The site on this DNA-binding protein from Salinicoccus posed a problem of mixed chemistry. A tyrosine and several aliphatic side chains lay among acidic and basic residues, spread over helices, strands and loops, so a binder had to cover nonpolar surface without leaving buried charges or backbone groups unpaired.

The target sequence was: MPMFVAENEEQLLEVFKKVAKQIQPHQEKDERLYLSVKDFAKDTGISETFLRTHILYDDRFKRFVSQIDRKIYIKRHEGRRALEKIMDDYRR

The starting binder, a 119-residue nanobody, was: QVQLQESGGGLVQAGGSLRLSCAASGIALSGNILAWYRQTPGKQRERIAIIGVLGRTSYVDSVKGRFTISRDDAKNTMYLQMNSLIPEDTAVYYCNLIQVTGDYADFFWGRGTQVTVSS

Modelled complex:
Amino acid sequence: MPMFVAENEEQLLEVFKKVAKQIQPHQEKDERLYLSVKDFAKDTGISETFLRTHILYDDRFKRFVSQIDRKIYIKRHEGRRALEKIMDDYRR
Amino acid sequence: QVQLQESGGGLVQAGGSLRLSCAASGIALSGNILAWYRQTPGKQRERIAIIGVLGRTSYVDSVKGRFTISRDDAKNTMYLQMNSLIPEDTAVYYCNLIQVTGDYADFFWGRGTQVTVSS
Repeated sequence: MPMFVAENEEQLLEVFKKVAKQIQPHQEKDERLYLSVKDFAKDTGISETFLRTHILYDDRFKRFVSQIDRKIYIKRHEGRRALEKIMDDYRR
Repeated sequence: QVQLQESGGGLVQAGGSLRLSCAASGIALSGNILAWYRQTPGKQRERIAIIGVLGRTSYVDSVKGRFTISRDDAKNTMYLQMNSLIPEDTAVYYCNLIQVTGDYADFFWGRGTQVTVSS
């Protein structure tokens, strides 16, 4: 790339420097305590459809589900532990 | 316009039975979670029965074995069969539909039907 774009090499380097500064120092680790249904599915490997049909309103799980402005939030760690116990019912 | 309408409430003697119905219009029961709640004056509304999209049911202990929730998605109607009624079952009963779409849940409520169980 750099050998054929002589006039744009300085501009291209400037863009890379800006992007690198924006990415490196301020990216946060994923320490979210609450997840959406979509993100909880991704975090646990259980499909959104299975969560909706079997899990979200199971008595053992629903206490870790909250709702703000109609959006569903699941306590990440408590929800995961409850999910594991419920999935034991389906291993039999 | 979404509407849920309960029917089948009324006055019944202790030990008797009632069947509540809840007809939905403007929304399909199919694909949605359904529940029955009840409320006595001065207390918060209590969920007593729930039935999932695939028909799995759960009940609070005070009604387990006496009440049965069911759904007939073809008739767009849900039911609560209440047997062995006791005066403590006296309340306004509400049907509830919970529609989960993506990361969102919407709750739809009926207007309630009074059930009164006399000694």

All structures and changes in binding described here were computational predictions, not experimental observations. Residues were numbered sequentially along each chain, not by an antibody convention. Substitutions were made only in the binder, and each mutant was compared with the parent sequence, meaning the best design up to that point.

In the starting model, binder Ile33, Ile50 and Ile98 gathered around target Tyr57. The binder's CDR2 loop reached target Thr53 and His54, while its CDR3 loop paired backbone to backbone with target Arg70 and Ile72.

The D103E+D106S change was predicted to hurt binding severely. Binder Asp103 had hydrogen-bonded to the backbone of target Val37 and Lys38, and binder Asp106 had formed a salt bridge with target Arg70. The mutant could not be placed reliably on the target. Glutamate may have overreached the backbone site, and serine removed a complementary charge, but the two effects were not separated.

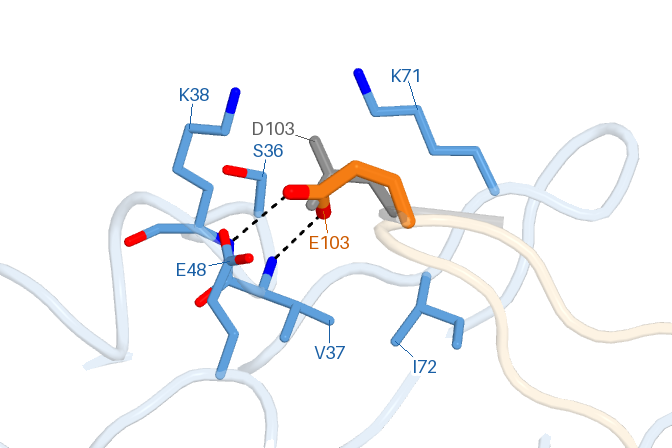
D103E is shown near target Ser36, Val37 and Lys38, with the old side chain in gray, the new one in orange and target residues in blue. Only one of the repeated predictions is pictured each time, with dashes for its possible hydrogen bonds; the discussion ignores those that don't recur across predictions.

The expected effect of Y104L on affinity was strongly detrimental. Binder Tyr104 had rested against target Arg70 and Lys71, and with leucine no dependable binding arrangement emerged. A flat aromatic ring probably suited these long, positively charged side chains better than a shorter, branched aliphatic group.

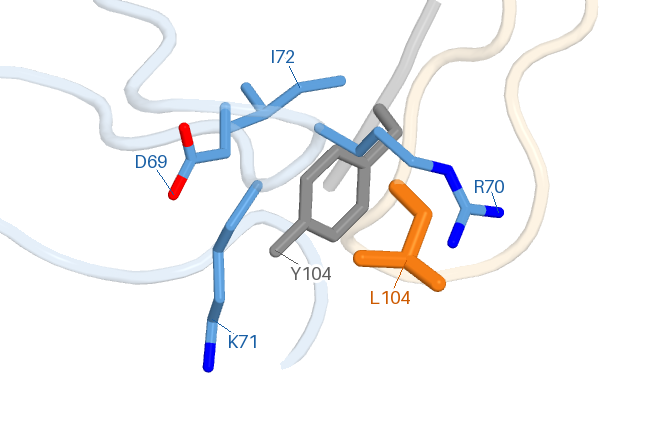
Y104L is shown with target Asp69, Arg70, Lys71 and Ile72.

Modelled engagement of the target by the I50Y+D103W mutant waned sharply. In the parent sequence, binder Ile50 touched target Tyr57 and binder Asp103 met the start of a target helix. The mutant's position was uncertain, so its contacts could not be assigned. Tryptophan could not mimic a carboxylate, and tyrosine may have added crowding at position 50.

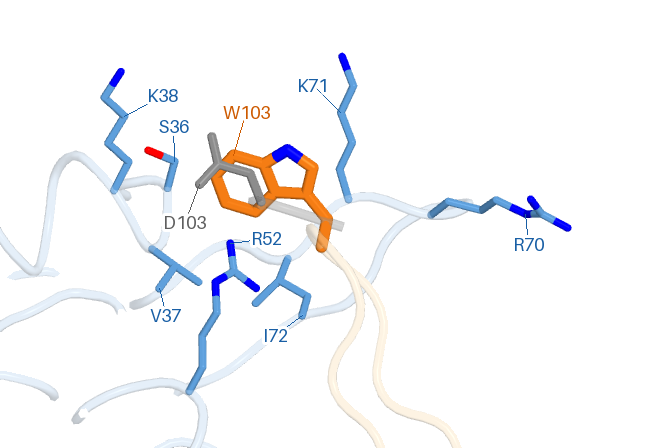
D103W is shown with target Ser36, Val37, Lys38 and Lys71.

I33P+D103W amounted to a major downgrade in predicted binding. No well-defined complex was obtained. Besides removing the aspartate again, this mutant replaced a binder side chain that lay against target Tyr57 with proline, which restricts the backbone and might have distorted CDR1.

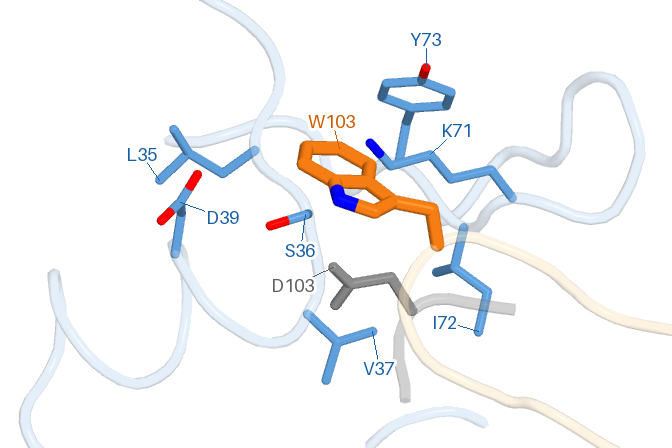
D103W is shown near target Ser36, Val37 and Ile72, with the mutant laid onto the earlier design's pose.

The I50T+D103N+Y104H change greatly hurt computed binding. The binder's orientation was left unresolved. Asparagine kept roughly the shape of binder Asp103 without its charge, while threonine and histidine offered smaller, more polar surfaces where the parent sequence had met target Tyr57, Arg70 and Lys71. Any of these substitutions could have contributed.

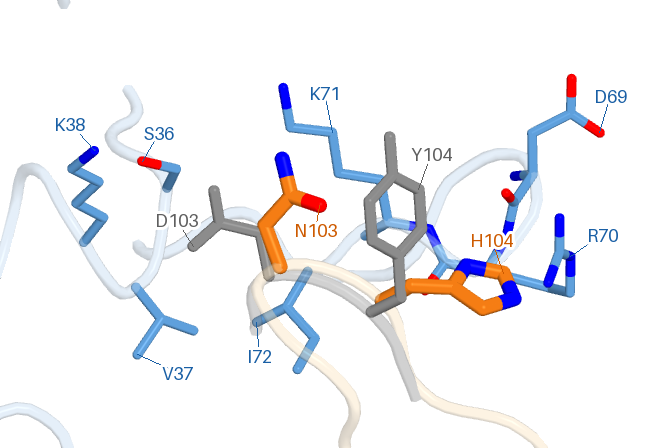
D103N+Y104H is shown near target Val37, Lys38, Arg70 and Lys71, with the mutant superimposed on the earlier design's pose.

For G102F+D103E+Y104W, the predicted effect on affinity was highly detrimental. Binder Gly102 had only grazed target Val37, but its flexibility may have helped the loop seat the next two residues. Enlarging three consecutive residues plausibly disrupted that fit, although no trustworthy complex was available to show how.

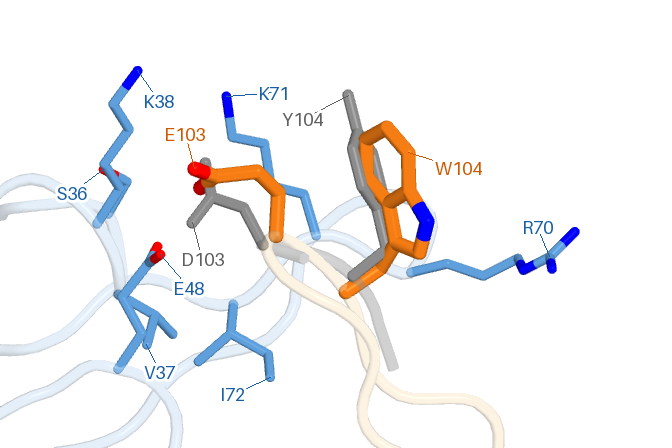
D103E+Y104W is shown with target Val37, Lys38, Arg70 and Lys71.

Engagement of the target by the F107H mutant intensified in the prediction, and it became the parent sequence. Binder Phe107 had packed against target Gln67, whereas histidine made only glancing contact with it. A smaller, polar ring may have been more compatible with the neighboring amide, but the contacts did not explain the gain.

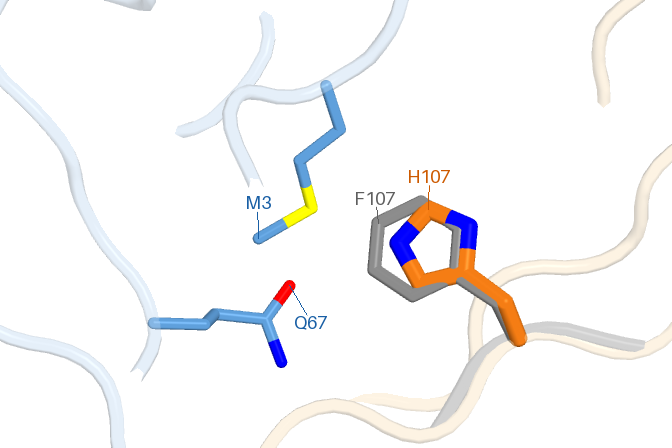
F107H is shown with target Met3 and Gln67, with the old binder laid onto the new pose.

V100D+D103I represented a large downgrade in modelled binding. Binder Val100 had lain against target Arg52, Leu56 and Tyr57, and the mutant had no reliable placement. Polarity appeared mismatched at both positions: a charge was introduced beside largely nonpolar surface, and a hydrocarbon replaced the hydrogen-bonding side chain of binder Asp103.

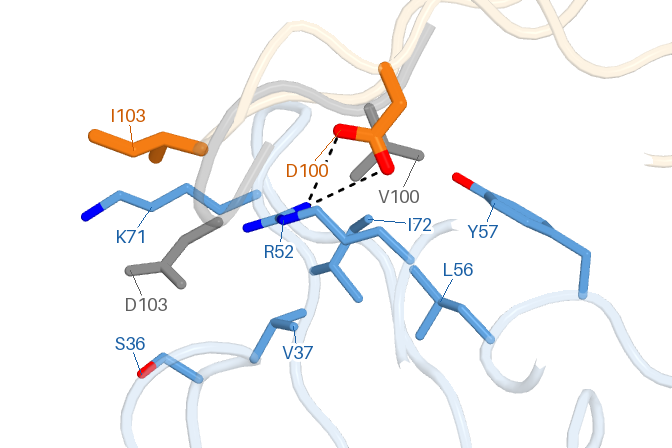
V100D+D103I is shown with target Val37, Arg52, Leu56 and Tyr57.

The I33V+I50V+Y104F change was predicted to help binding, and all three substitutions were carried forward. Both binder valines still contacted target Tyr57, and binder Phe104 preserved the packing against target Arg70 and Lys71, although the hydrogen bond from binder Ser58 to target Asp59 disappeared. Together with Y104L, this suggested that position 104 needed its ring but not its hydroxyl. The contacts did not reveal the source of the improvement.

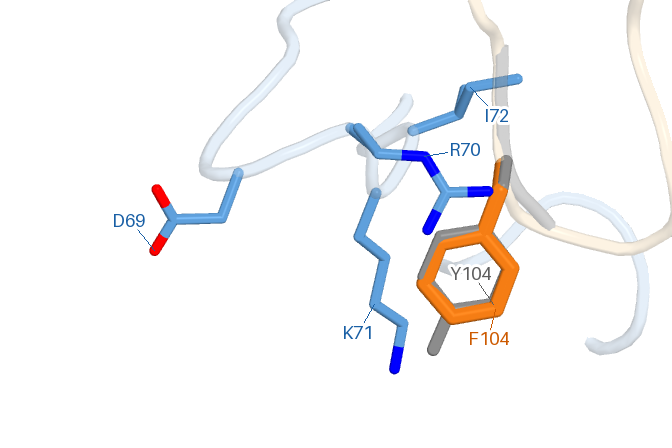
Y104F is shown with target Asp69, Arg70, Lys71 and Ile72.

The computed effect of D103H on affinity was severely detrimental. This mutant isolated position 103, and the one substitution sufficed to leave the complex undefined. Backbone NH groups at the start of a helix lack partners within that helix and favor a compact, negatively charged acceptor. Binder Asp103 probably served target Val37 and Lys38 in this way, a role for which histidine was poorly equipped.

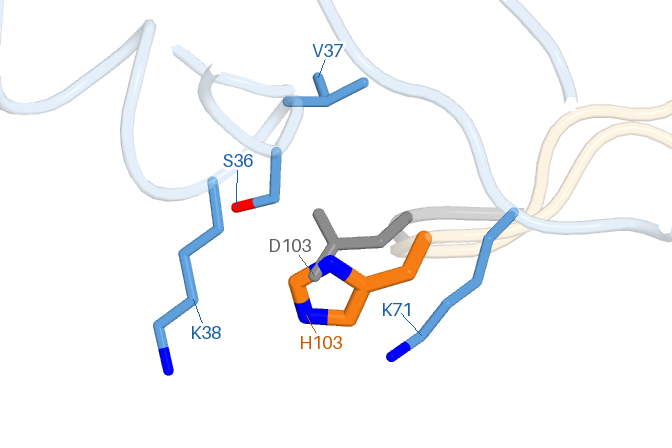
D103H is shown with target Ser36, Val37, Lys38 and Lys71.

Predicted engagement by the R56T+D106K+H107R mutant fell steeply. The parent sequence had salt bridges from binder Arg56 to target Asp89 and from binder Asp106 to target Arg70, and its His107 by then hydrogen-bonded to target Gln67. The mutant found no convincing position. Removal of the salt bridges and added positive charge near target Arg70 were both plausible causes.

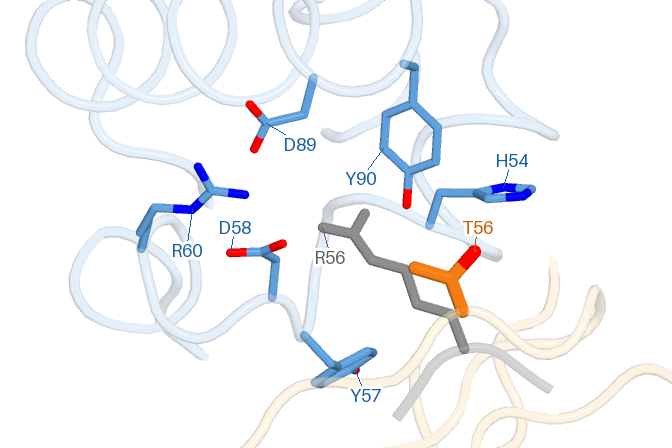
R56T is shown with target Arg60, Asp89 and Tyr90.

R56P was a downgrade to expected binding. Proline kept no stable contact with the target, giving up the salt bridge to target Asp89 and the hydrogen bond to target Tyr90. Binder Arg47 also lost its bonds to target Tyr57 and Asp59, while binder Ser58 regained its hydrogen bond to the latter. Arginine at position 56 thus seemed useful despite the like charge of nearby target Arg60, although proline's backbone constraint may also have mattered.

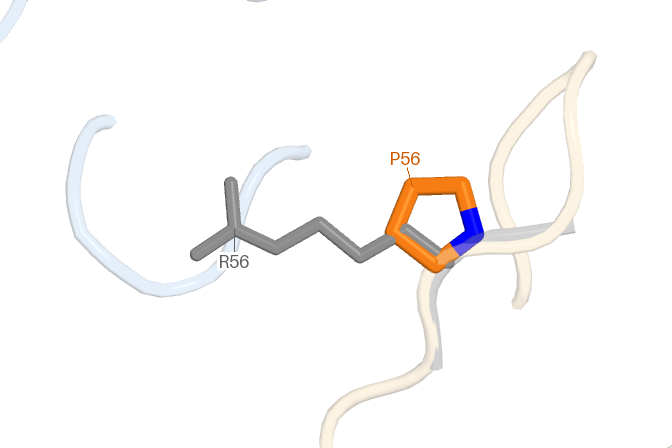
R56P is shown with the old binder laid onto the new pose and no target residue near enough to be drawn.

The V50A+L54I+D103L change hurt modelled binding badly. New contacts could not be determined with confidence. Binder Val50 had touched target Tyr57, and binder Leu54 had only brushed target His54. Leucine's inability to replace the side-chain hydrogen bonds of binder Asp103 was a likely cause, although the other substitutions were not tested alone.

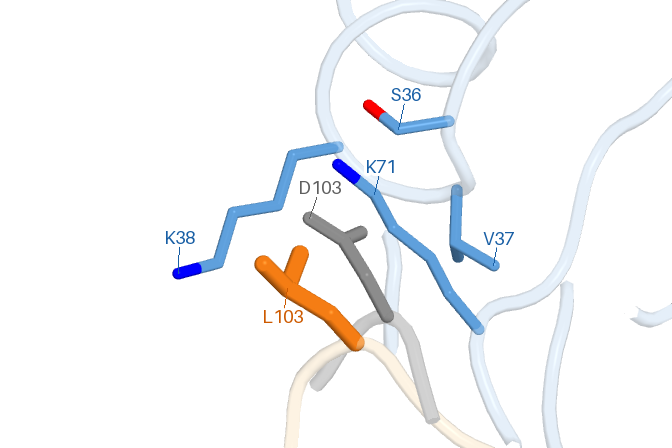
D103L is shown near target Ser36, Val37, Lys38 and Lys71, with the mutant overlaid on the earlier design's pose.

The predicted effect of G52L+L54A on affinity was beneficial, and this mutant became the parent sequence. Where binder Gly52 had scarcely reached target Tyr57, leucine packed against target His54, Tyr57 and Asp58. Binder Ala54 lay against target Thr53 and His54 and made a backbone-to-backbone hydrogen bond with the threonine. Leucine may have filled a gap while the smaller alanine let the loop approach more closely, but neither was isolated.

Neighboring contacts also shifted. Binder Ile98 and Val100 gained packing against target Tyr57 as binder Val50 lost it, binder Ser58 recovered its hydrogen bond to target Asp59, and some CDR3 packing against target Lys71 and Ile72 lapsed.

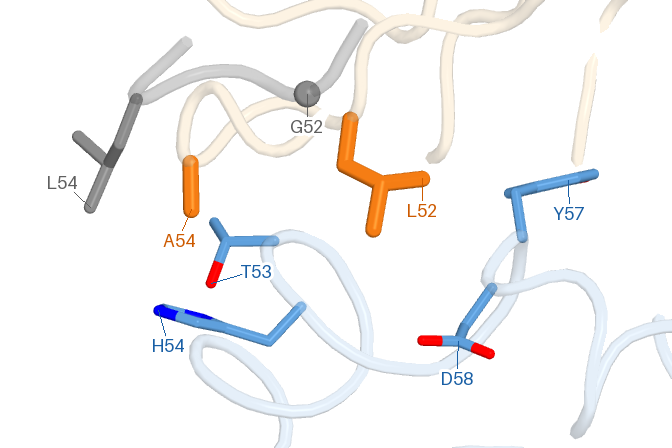
G52L+L54A is shown with target Thr53, His54, Tyr57 and Asp58.

Computed engagement by the V53Q+I98W mutant waned greatly. Binder Gln53 and Trp98 still contacted target Thr53 and Tyr57, respectively, and binder Val100 regained target Ile72. However, packing was lost between binder Leu52 and target Asp58 and between binder Ala54 and target Thr53. The larger side chains may have displaced CDR2, although these modest shifts did not fully account for so large a decline.

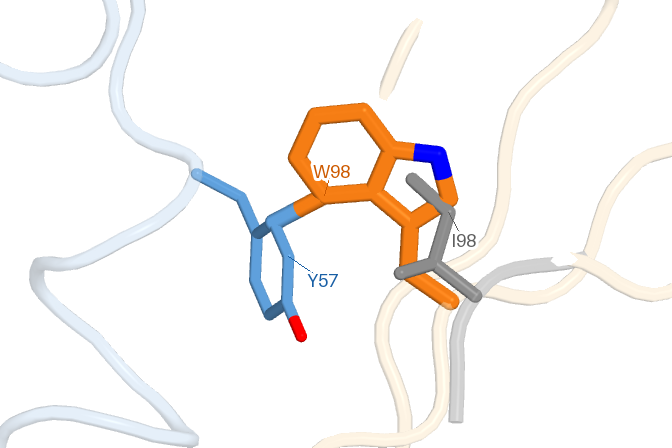
I98W is shown with target Tyr57.

V100A+A105Y was modelled as a substantial downgrade to binding. Binder Tyr105 kept the backbone hydrogen bonds of the alanine it replaced, added packing against target Val37, Arg52 and Leu56, and hydrogen-bonded to that arginine. Binder Ala100, in contrast, lost target Leu56 and Tyr57 and only skimmed target Arg52, while binder Leu52, Ala54 and Asp103 each lost some packing. The added contacts apparently did not compensate for the missing valine, or the tyrosine itself strained the fit.

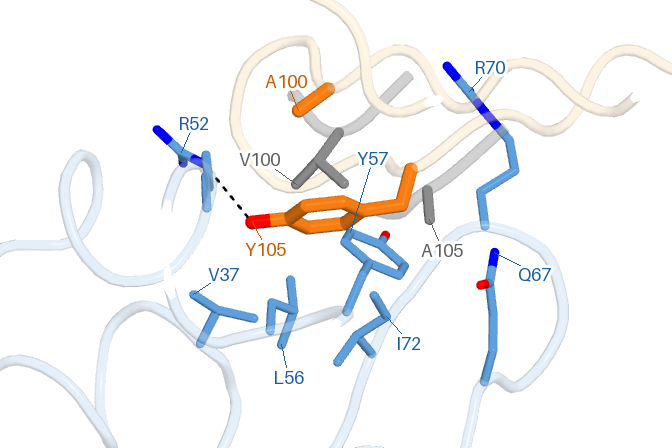
V100A+A105Y is shown with target Val37, Arg52, Leu56, Tyr57 and Ile72.

The A105D change was expected to hurt binding severely. Binder Asp105 hydrogen-bonded to target Tyr57 and Gln67 and still touched target Ile72, but the alanine's backbone hydrogen bonds to target Gln67 and Arg70 were gone. Binder Ala54 also lost its backbone bond and packing with target Thr53. Accommodating a carboxylate beside nonpolar surface probably cost more, in lost hydration and backbone pairing, than the new bonds returned.

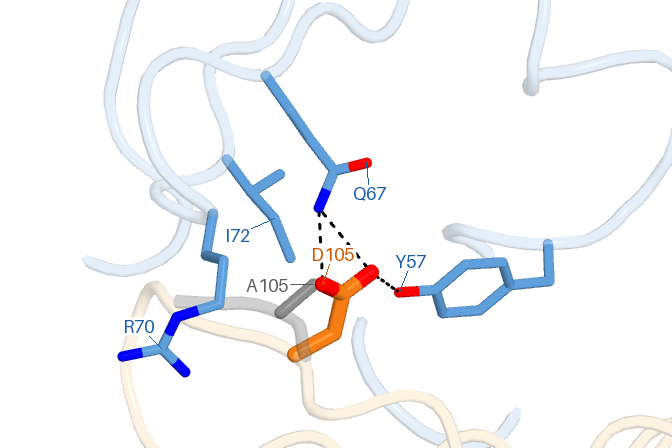
A105D is shown with target Tyr57, Gln67, Arg70 and Ile72.

The best design overall carried I33V+I50V+G52L+L54A+Y104F+F107H. Its predicted binding was far better than that of the starting nanobody, and its interface was modelled with confidence.

Its sequence was: QVQLQESGGGLVQAGGSLRLSCAASGIALSGNVLAWYRQTPGKQRERIAVILVAGRTSYVDSVKGRFTISRDDAKNTMYLQMNSLIPEDTAVYYCNLIQVTGDFADHFWGRGTQVTVSS

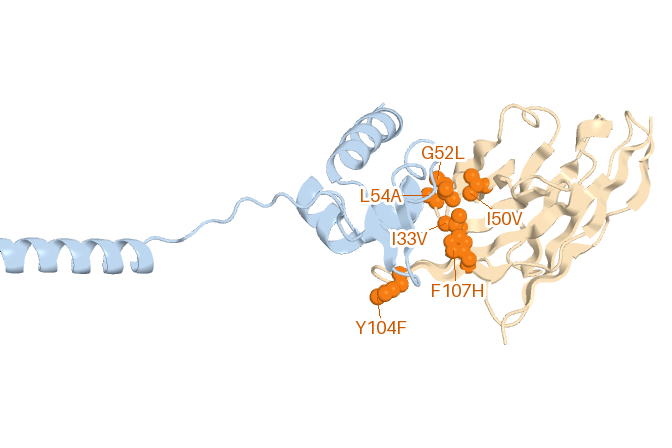
The whole final complex is shown with the target in pale blue, the binder in pale orange and the side chains that differ from the start as orange spheres.

Taken together, the predictions favored a binder whose CDR3 paired its backbone with target Arg70 and Ile72 and presented Asp103 to the backbone of target Val37 and Lys38. Every mutant lacking that aspartate fared far worse, although only histidine was tested alone. The preferred loop also had a phenylalanine or tyrosine ring at 104 against target Arg70 and Lys71, a small uncharged residue at 105, and histidine rather than phenylalanine at 107 beside target Gln67.

Around target Tyr57, the predictions favored medium-sized aliphatic side chains at binder positions 33, 52, 98 and 100, with alanine at 54 close to target Thr53. Salt bridges from binder Arg47, Arg56 and Asp106 to target Asp59, Asp89 and Arg70, respectively, completed the interface, although only position 56 was varied on its own. The clearest changes to avoid were loss of the aspartate at 103, leucine at 104, aspartate at 105 and proline at 56. Combined mutants also argued, less directly, against bulky rings at 98 or 105, a smaller or charged residue at 100, and positive charge at 106 and 107.